Designing a nanobody against subtilisin-like protease SBT3.11

The target is subtilisin-like protease SBT3.11 isoform X4 from Mesangiospermae, possibly a single domain of it: MSAQSVDSASASPAVHIVYMEKPRDEEPEAYHLRTLASVLGSEEAAREALVYSYKNAASGFSAKLTPNQVAEVSKQEGVLQVVPSRTYQLHSGSAGLH

The starting nanobody, numbered sequentially along its chain, is: QVQLQESGGGLVQAGGSLRLSCAASGYTDSILVTGWYRQAPGKEREFVAAIFSEGITLYADSVKGRFTISRDNAKNTVYLQMNSLKPEDTAVYYCAADAEYGGDYDYWGQGTQVTVSS

Predicted starting complex, target first:
């Protein structure tokens, strides 16, 4: 097994925007990290995957997620929508786009 | 710092349209996402729409198909085009932003009143 990247399904992570319910009594980033960690298996993995935690204009975060992880995040309580970030399409597995 | 100023609110009959503007100034290149929230009397503030610097948009289910968020980068302004307005759209509409620069600052405008009459 190589490093921290388990090549399950050979799909590269790509940035997704995860829109969530706004937390009432919790700091947004802590809430986002807990949600991400529940899918990725640890807070360390969550911090490595997290790109940005939004707190004002949107409730949610952006993170590097594989397709399987997108499916799991979509099932988490409080997650309303997951959309791919088009700016990061270079990591979608389409190597010819360079 | 980023400063946000809303404009474009007002009184409109049901079925009508309004366009709200959120003009940003200051370190606007650091803005990652700009969005709109609204708050009706006695209710919690609720999400309406957001546009990310990458161009991706999000909408609350209650406004999909009726509202369109857009951005004019040259003017550092985000617009919310509100069509087919209903009385339940009556609220104070707030512009908000998340920016990489500026730490824990809350970037919110003062709000603009939208009133939709039957």

All structures and effects described here are computed by a prediction model, not measured, and real binding may differ.

What happens when the starting nanobody, the initial template, takes serine in place of Glu54 and aspartate in place of Glu100? Glu54 in CDR2 hydrogen-bonds to target Ser85 and rests against Thr87, while Glu100 in CDR3 grazes target Tyr52. The pair is predicted to be harmless, with no real gain, so the template stays. Ser54 makes no lasting contact, but Asp100 settles against Tyr52, perhaps offsetting the loss.

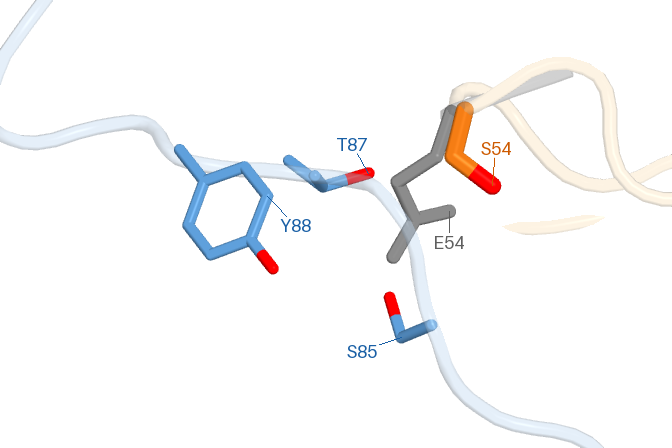
Serine in place of Glu54 near target Ser85, Thr87 and Tyr88, with the old side chain gray, the new one orange and target residues blue. Only one of the repeated predictions is pictured each time, with dashes for its possible hydrogen bonds; the discussion ignores those that don't recur across predictions.

How does aspartate in place of Glu100 fare alongside alanine in place of Val33 and serine in place of Gly55? Val33 in CDR1 lies against target Tyr54 and Ala57; Gly55 has no regular partner. Predicted affinity is higher, and this becomes the template. Ala33 keeps only Tyr54, Ser55 stays free and Asp100 only grazes Tyr52. Binder Phe47 gains target Ala58, while binder Leu32 loses target Tyr54. A smaller residue 33 may let the surfaces settle differently, though no substitution is isolated.

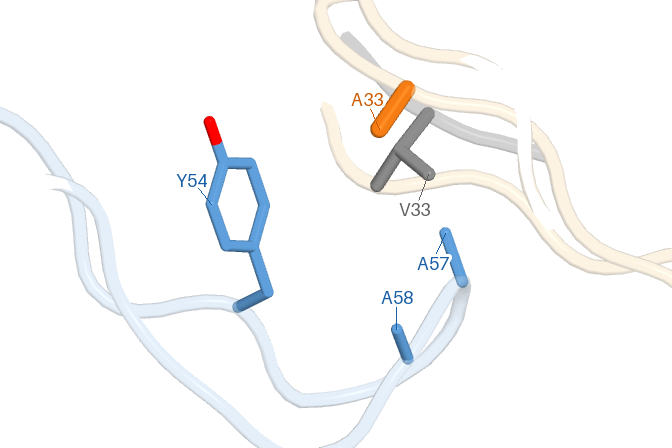
Alanine in place of Val33, with target Tyr54, Ala57 and Ala58.

What about tyrosine in place of Asp100 and proline in place of Asp106? Asp100 skims target Tyr52, and Asp106, also in CDR3, forms a salt bridge with target Lys55. These substitutions are predicted to impair binding. Tyr100 finds no partner, Pro106 only brushes target Asn56, and binder Trp108 loses its hydrogen bond to that asparagine. Removing the charge opposite the lysine is a likely cost.

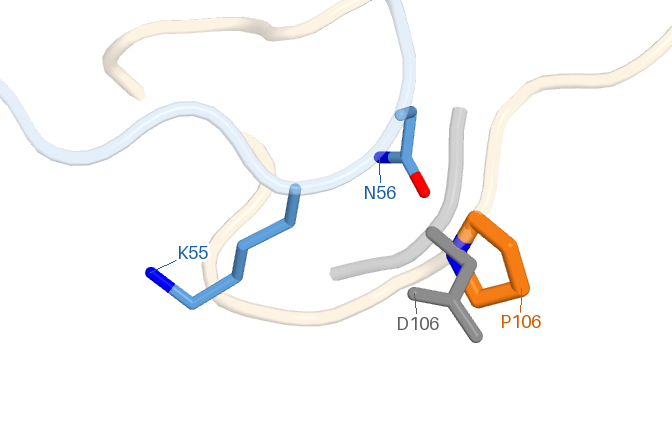
Proline in place of Asp106, with target Lys55 and Asn56.

What follows from threonine in place of both Ser53, which has no stable contact, and Asp106, the partner of target Lys55? Predicted affinity is much lower. Thr53 remains free. Thr106 hydrogen-bonds to target Asn56, but binder Ala97 and Trp108 lose their bonds to it. The new bond seems a poor exchange for these and the salt bridge.

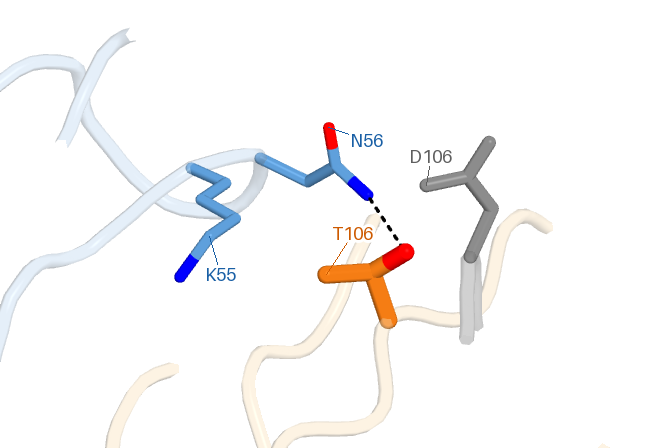
Threonine in place of Asp106, with target Lys55 and Asn56.

The next round asks: what do valine in place of Leu32 and threonine in place of Ile56 do? Leu32 touches target Tyr52, and Ile56 in CDR2 lies against target Ile17 and Ser85. The pair is predicted to improve binding and is carried forward. Val32 reaches both target Tyr52 and Tyr54. Thr56 gives up Ile17 but hydrogen-bonds to Ser85 and the backbone of Arg86, so a small hydroxyl side chain may suit this polar loop. Either change could be responsible.

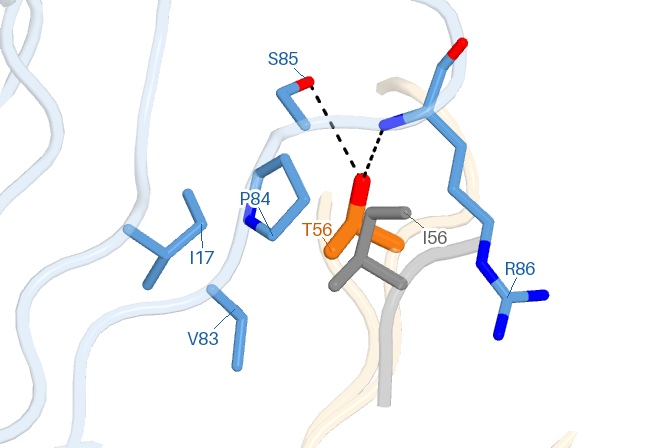
Threonine in place of Ile56, with target Ile17, Val83, Pro84, Ser85 and Arg86.

How does the new template respond to tyrosine in place of Leu58 and arginine in place of Asp104? Leu58 in CDR2 sits against target Tyr19 and Gln81; Asp104 in CDR3 bonds through its backbone to target Lys55. The combination is predicted to be harmful. Tyr58 keeps only Tyr19, which binder Phe47 loses and Phe52 picks up. Arg104 retains the backbone bond but probably brings an unwelcome positive charge near the lysine.

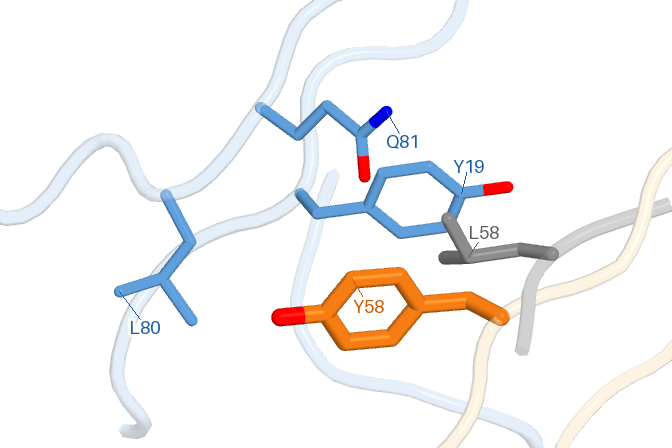
Tyrosine in place of Leu58, with target Tyr19, Leu80 and Gln81.

What results from proline in place of Val32, valine in place of Ala33 and arginine in place of Ala96? Val32 touches target Tyr52 and Tyr54, Ala33 touches that same Tyr54, and Ala96 in CDR3 meets target Asn56. Predicted affinity falls sharply. Pro32 loses Tyr54, and Val33 regains target Ala57. Arg96 bonds to the Asn56 backbone but approaches the like-charged target Lys22, and binder Ala97 loses its bond to Asn56. Repulsion and crowding may outweigh the new contacts.

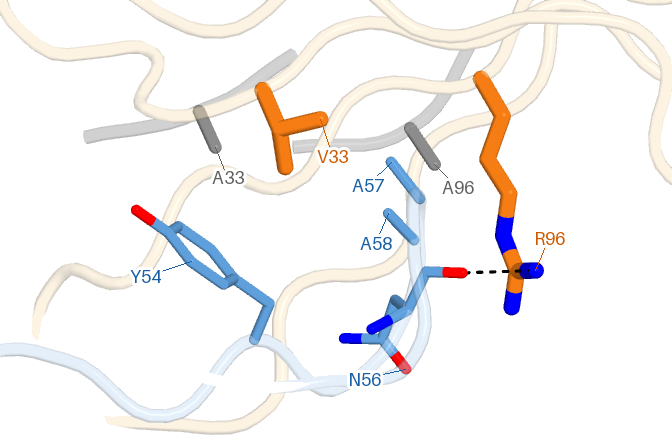
Arginine in place of Ala96 and valine in place of Ala33, with target Tyr54, Asn56, Ala57 and Ala58.

What is the effect of arginine in place of Glu54 and glutamine in place of Asp106? Glu54 now hydrogen-bonds to target Ser85 and Thr87, and Asp106 pairs with target Lys55. The changes are predicted to impair binding severely. No reliable binding arrangement emerges, so new contacts cannot be read. Losing both acids may matter, since the target has lysine and arginine nearby.

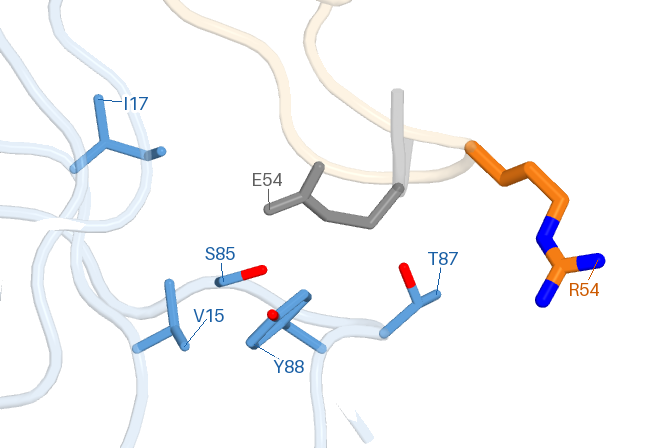
Arginine in place of Glu54, overlaid on the template's pose, with target Ile17, Ser85 and Thr87.

What if serine in place of Glu54 returns, now with aspartate in place of Tyr101? Glu54 engages target Ser85 and Thr87, whereas Tyr101 in CDR3 touches nothing consistently. This round is predicted to be helpful and supplies the new template. Ser54 keeps the bond to Ser85, Asp101 has no partner, and binder Asp100 takes over target Tyr52 from Asp98. These contacts do not clearly explain the gain, and the serine brought none with its earlier companion.

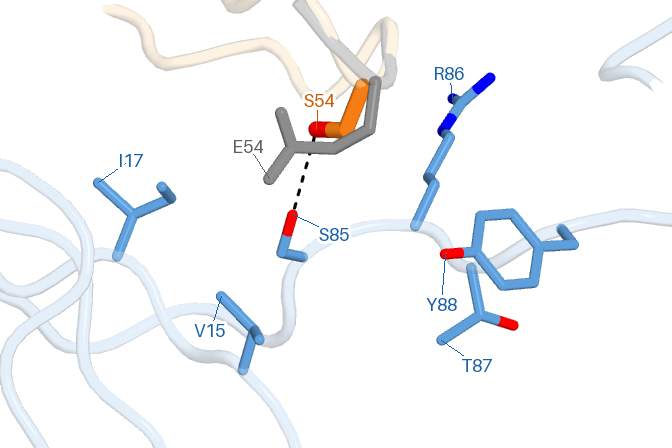
Serine in place of Glu54, with target Ser85, Arg86 and Thr87.

What comes of phenylalanine in place of Asp29 in CDR1 and leucine in place of Gly103 in CDR3? Neither original residue holds onto the target. Predicted affinity is far lower, and the complex cannot be placed with confidence. Contacts offer no explanation, though glycine may allow a loop shape that leucine cannot adopt.

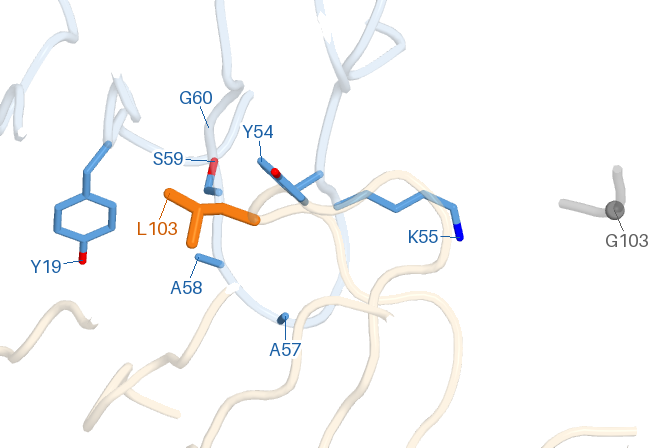
Leucine in place of Gly103, overlaid on the template's pose, with target Tyr54, Lys55, Ala57 and Ala58.

How do leucine in place of Val32 and tyrosine in place of Leu58 combine? Val32 meets target Tyr52 and Tyr54, and Leu58 now lies on target Tyr19 and Val83. Together they are predicted to be very harmful, leaving the binding position uncertain. Earlier templates accommodated Leu32, while Tyr58 has already accompanied a decline, so the bulky ring is the likelier suspect.

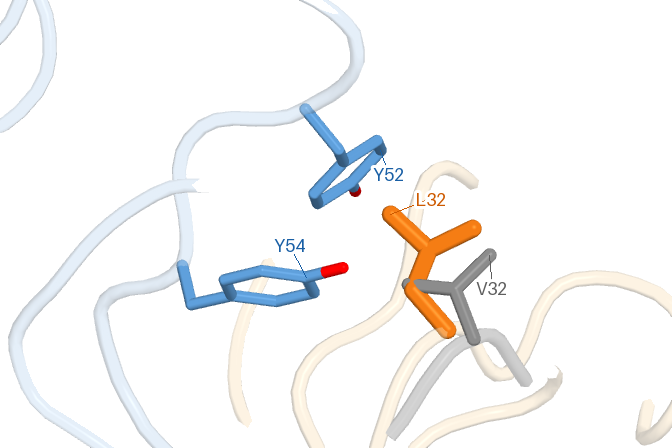
Leucine in place of Val32, overlaid on the template's pose, with target Tyr52 and Tyr54.

What about methionine in place of Ala50 and leucine in place of Asp104? Ala50 in CDR2 just reaches target Ala57 and Ala58; Asp104 forms a salt bridge with target Lys55 in this template. Predicted affinity drops steeply. Met50 presses on both alanines, binder Phe47 loses Ala58, and Leu104 makes no lasting contact. The added packing apparently cannot replace the charge pair, and may itself crowd the site.

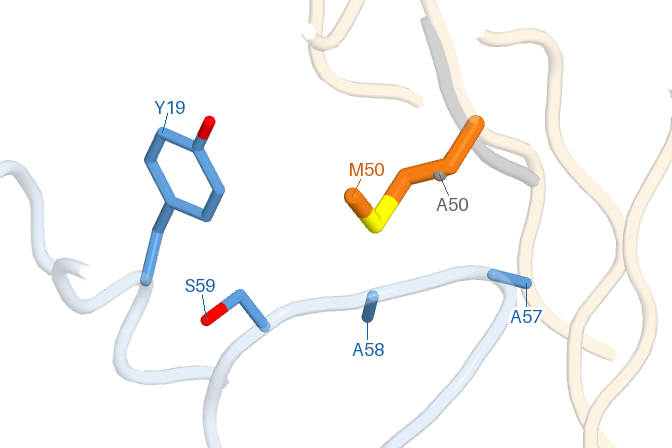
Methionine in place of Ala50, with target Tyr19, Ala57, Ala58 and Ser59.

What happens with valine in place of Ala33 and phenylalanine in place of Ala97? Ala33 touches target Tyr54, and the backbone of Ala97 in CDR3 bonds to target Asn56. This round is predicted to impair binding greatly. Val33 adds target Ala57, but Phe97 only skims Asn56 and Ala57. Binder Asp106 loses its salt bridge and Trp108 its hydrogen bond, suggesting that the added bulk shifts CDR3.

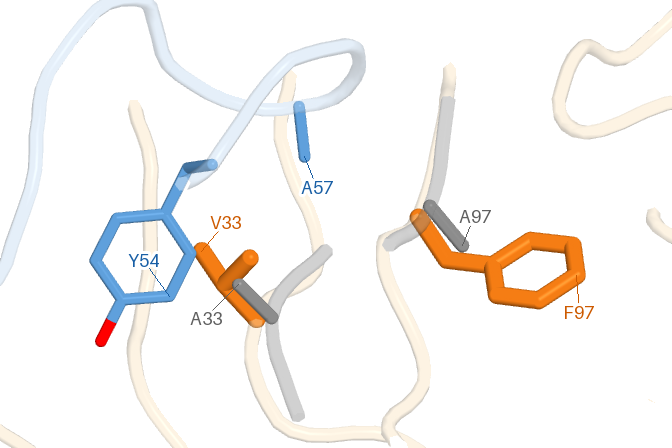
Valine in place of Ala33 and phenylalanine in place of Ala97, with target Tyr54 and Ala57.

How do glycine in place of Leu58 and isoleucine in place of Tyr107 fare? Leu58 covers target Tyr19 and Val83, while Tyr107 in CDR3 grazes target Asn56. Predicted affinity is lower. Ile107 makes the same faint contact, but Gly58 hardly reaches Tyr19 and loses Val83. Although binder Phe52 picks up Tyr19, the hydrophobic patch is probably left underfilled.

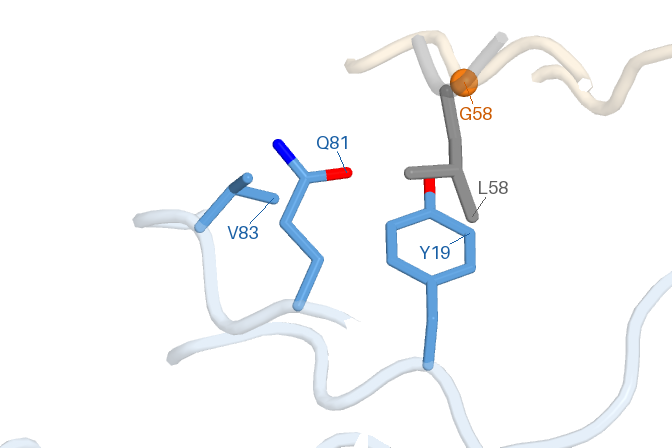
Glycine in place of Leu58, with target Tyr19, Gln81 and Val83.

And what of proline in place of Leu58 with leucine in place of Ala99? Leu58 rests on target Tyr19 and Val83, and the Ala99 backbone in CDR3 bonds to target Tyr52. The substitutions are predicted to be strongly harmful. Pro58 keeps only Tyr19 and Leu99 loses its contact. Binder Phe47 also lets go of target Tyr19, Thr56 of Arg86 and Asp104 of Lys55, so both loops may be distorted.

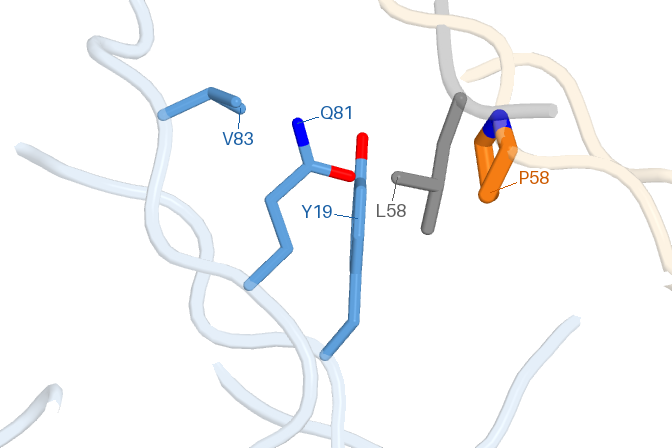
Proline in place of Leu58, with target Tyr19, Gln81 and Val83.

What do glutamine in place of Thr56 and histidine in place of Asp106 bring? Thr56 touches target Ser85 and bonds to the Arg86 backbone; Asp106 pairs with target Lys55. They are predicted to impair binding. Gln56 lies against target Ile17 and Val83 instead, and His106 merely brushes target Asn56. Trading polar partners for packing seems unfavorable here.

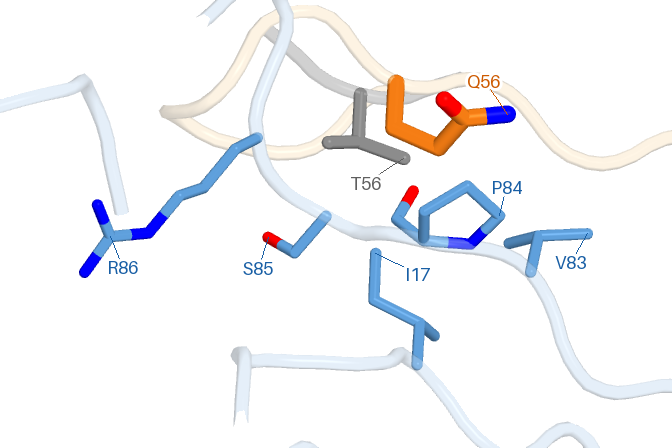
Glutamine in place of Thr56, with target Ile17, Val83, Ser85 and Arg86.

What follows from aspartate in place of Ser54 and asparagine in place of Asp106? Ser54 bonds to target Ser85, and Asp106 bridges to target Lys55. Predicted affinity declines. Asp54 keeps Ser85 and adds Thr87 and a bond to the Arg86 backbone, while Asn106 holds Lys55 by a hydrogen bond only. Since asparagine has nearly the same shape as aspartate, the missing charge at 106 is a plausible cause.

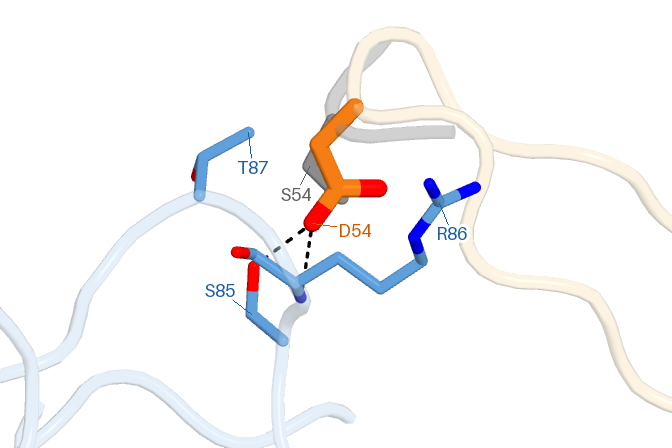
Aspartate in place of Ser54, with target Ser85, Arg86 and Thr87.

What results from arginine in place of Ala33, lysine in place of Ser54 and serine in place of Asp106? The originals contact target Tyr54, Ser85 and Lys55, respectively. The set is predicted to be severely harmful, and no dependable pose is found. Each change makes the binder more positive near basic target residues, and arginine may be too large for position 33.

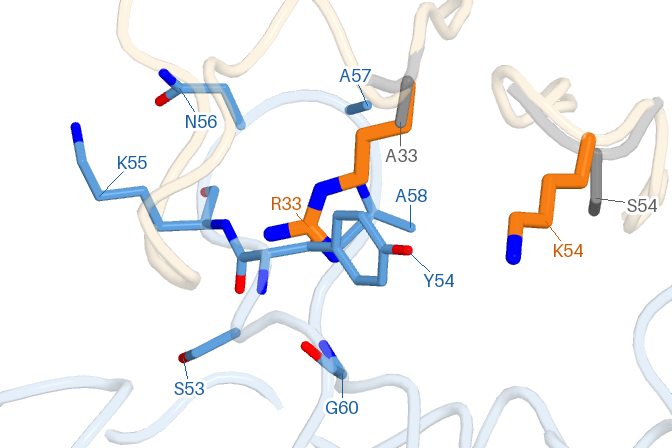
Arginine in place of Ala33 and lysine in place of Ser54, overlaid on the template's pose, with target Tyr54, Lys55, Asn56 and Ala57.

What happens with asparagine in place of both Thr56 and Ala97? Thr56 engages target Ser85 and Arg86, and the Ala97 backbone bonds to target Asn56. Predicted affinity is lower. The binder's new Asn56 bonds to the backbone of target Pro84 and Arg86, and Asn97 keeps the backbone bond. However, binder Ser54 loses target Ser85 and Asp106 loses Lys55, which probably outweighs those additions.

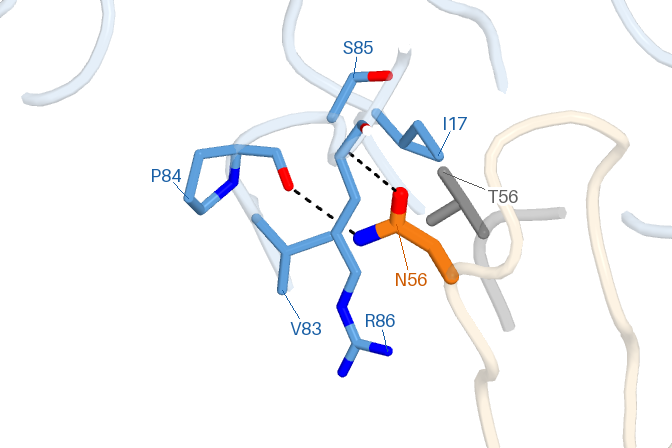
Asparagine in place of Thr56, with target Ile17, Pro84, Ser85 and Arg86.

The best design is the template formed when Ser54 and Asp101 were added. It also carries Val32, Ala33, Ser55, Thr56 and Asp100, has a confidently modelled interface, and is predicted to bind far better than the starting nanobody: QVQLQESGGGLVQAGGSLRLSCAASGYTDSIVATGWYRQAPGKEREFVAAIFSSSTTLYADSVKGRFTISRDNAKNTVYLQMNSLKPEDTAVYYCAADADDGGDYDYWGQGTQVTVSS

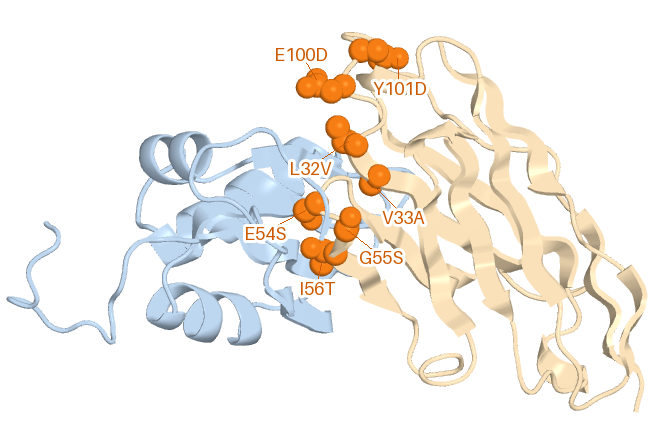
The final complex, with the target pale blue, the binder pale orange and side chains that differ from the start as orange spheres.

Because substitutions came in groups, preferences at single positions are inferences. The predictions favor acids at binder positions 104 and 106, facing target Lys55; every variant lacking either has lower predicted affinity. They favor keeping the hydrogen bonds from binder Tyr37, Ala97, Asp98, Tyr105 and Trp108 to the target loop from Lys55 to Ala57, and from Ala99 to target Tyr52, with small side chains at 96, 97 and 99.

They also favor compact Val32 and Ala33 against the target's Tyr52 and Tyr54, and binder Phe47, Phe52 and a medium-sized Leu58 over target Ile17, Tyr19 and Val83. Small hydroxyl side chains at binder 54 and 56 suit target Ser85 and Arg86. What they disfavor is added positive charge, extra bulk at 33, 50 or 103 or among the CDR3 alanines, proline at the contact positions tried, and new contacts gained at the expense of the interactions with target Lys55 and Asn56.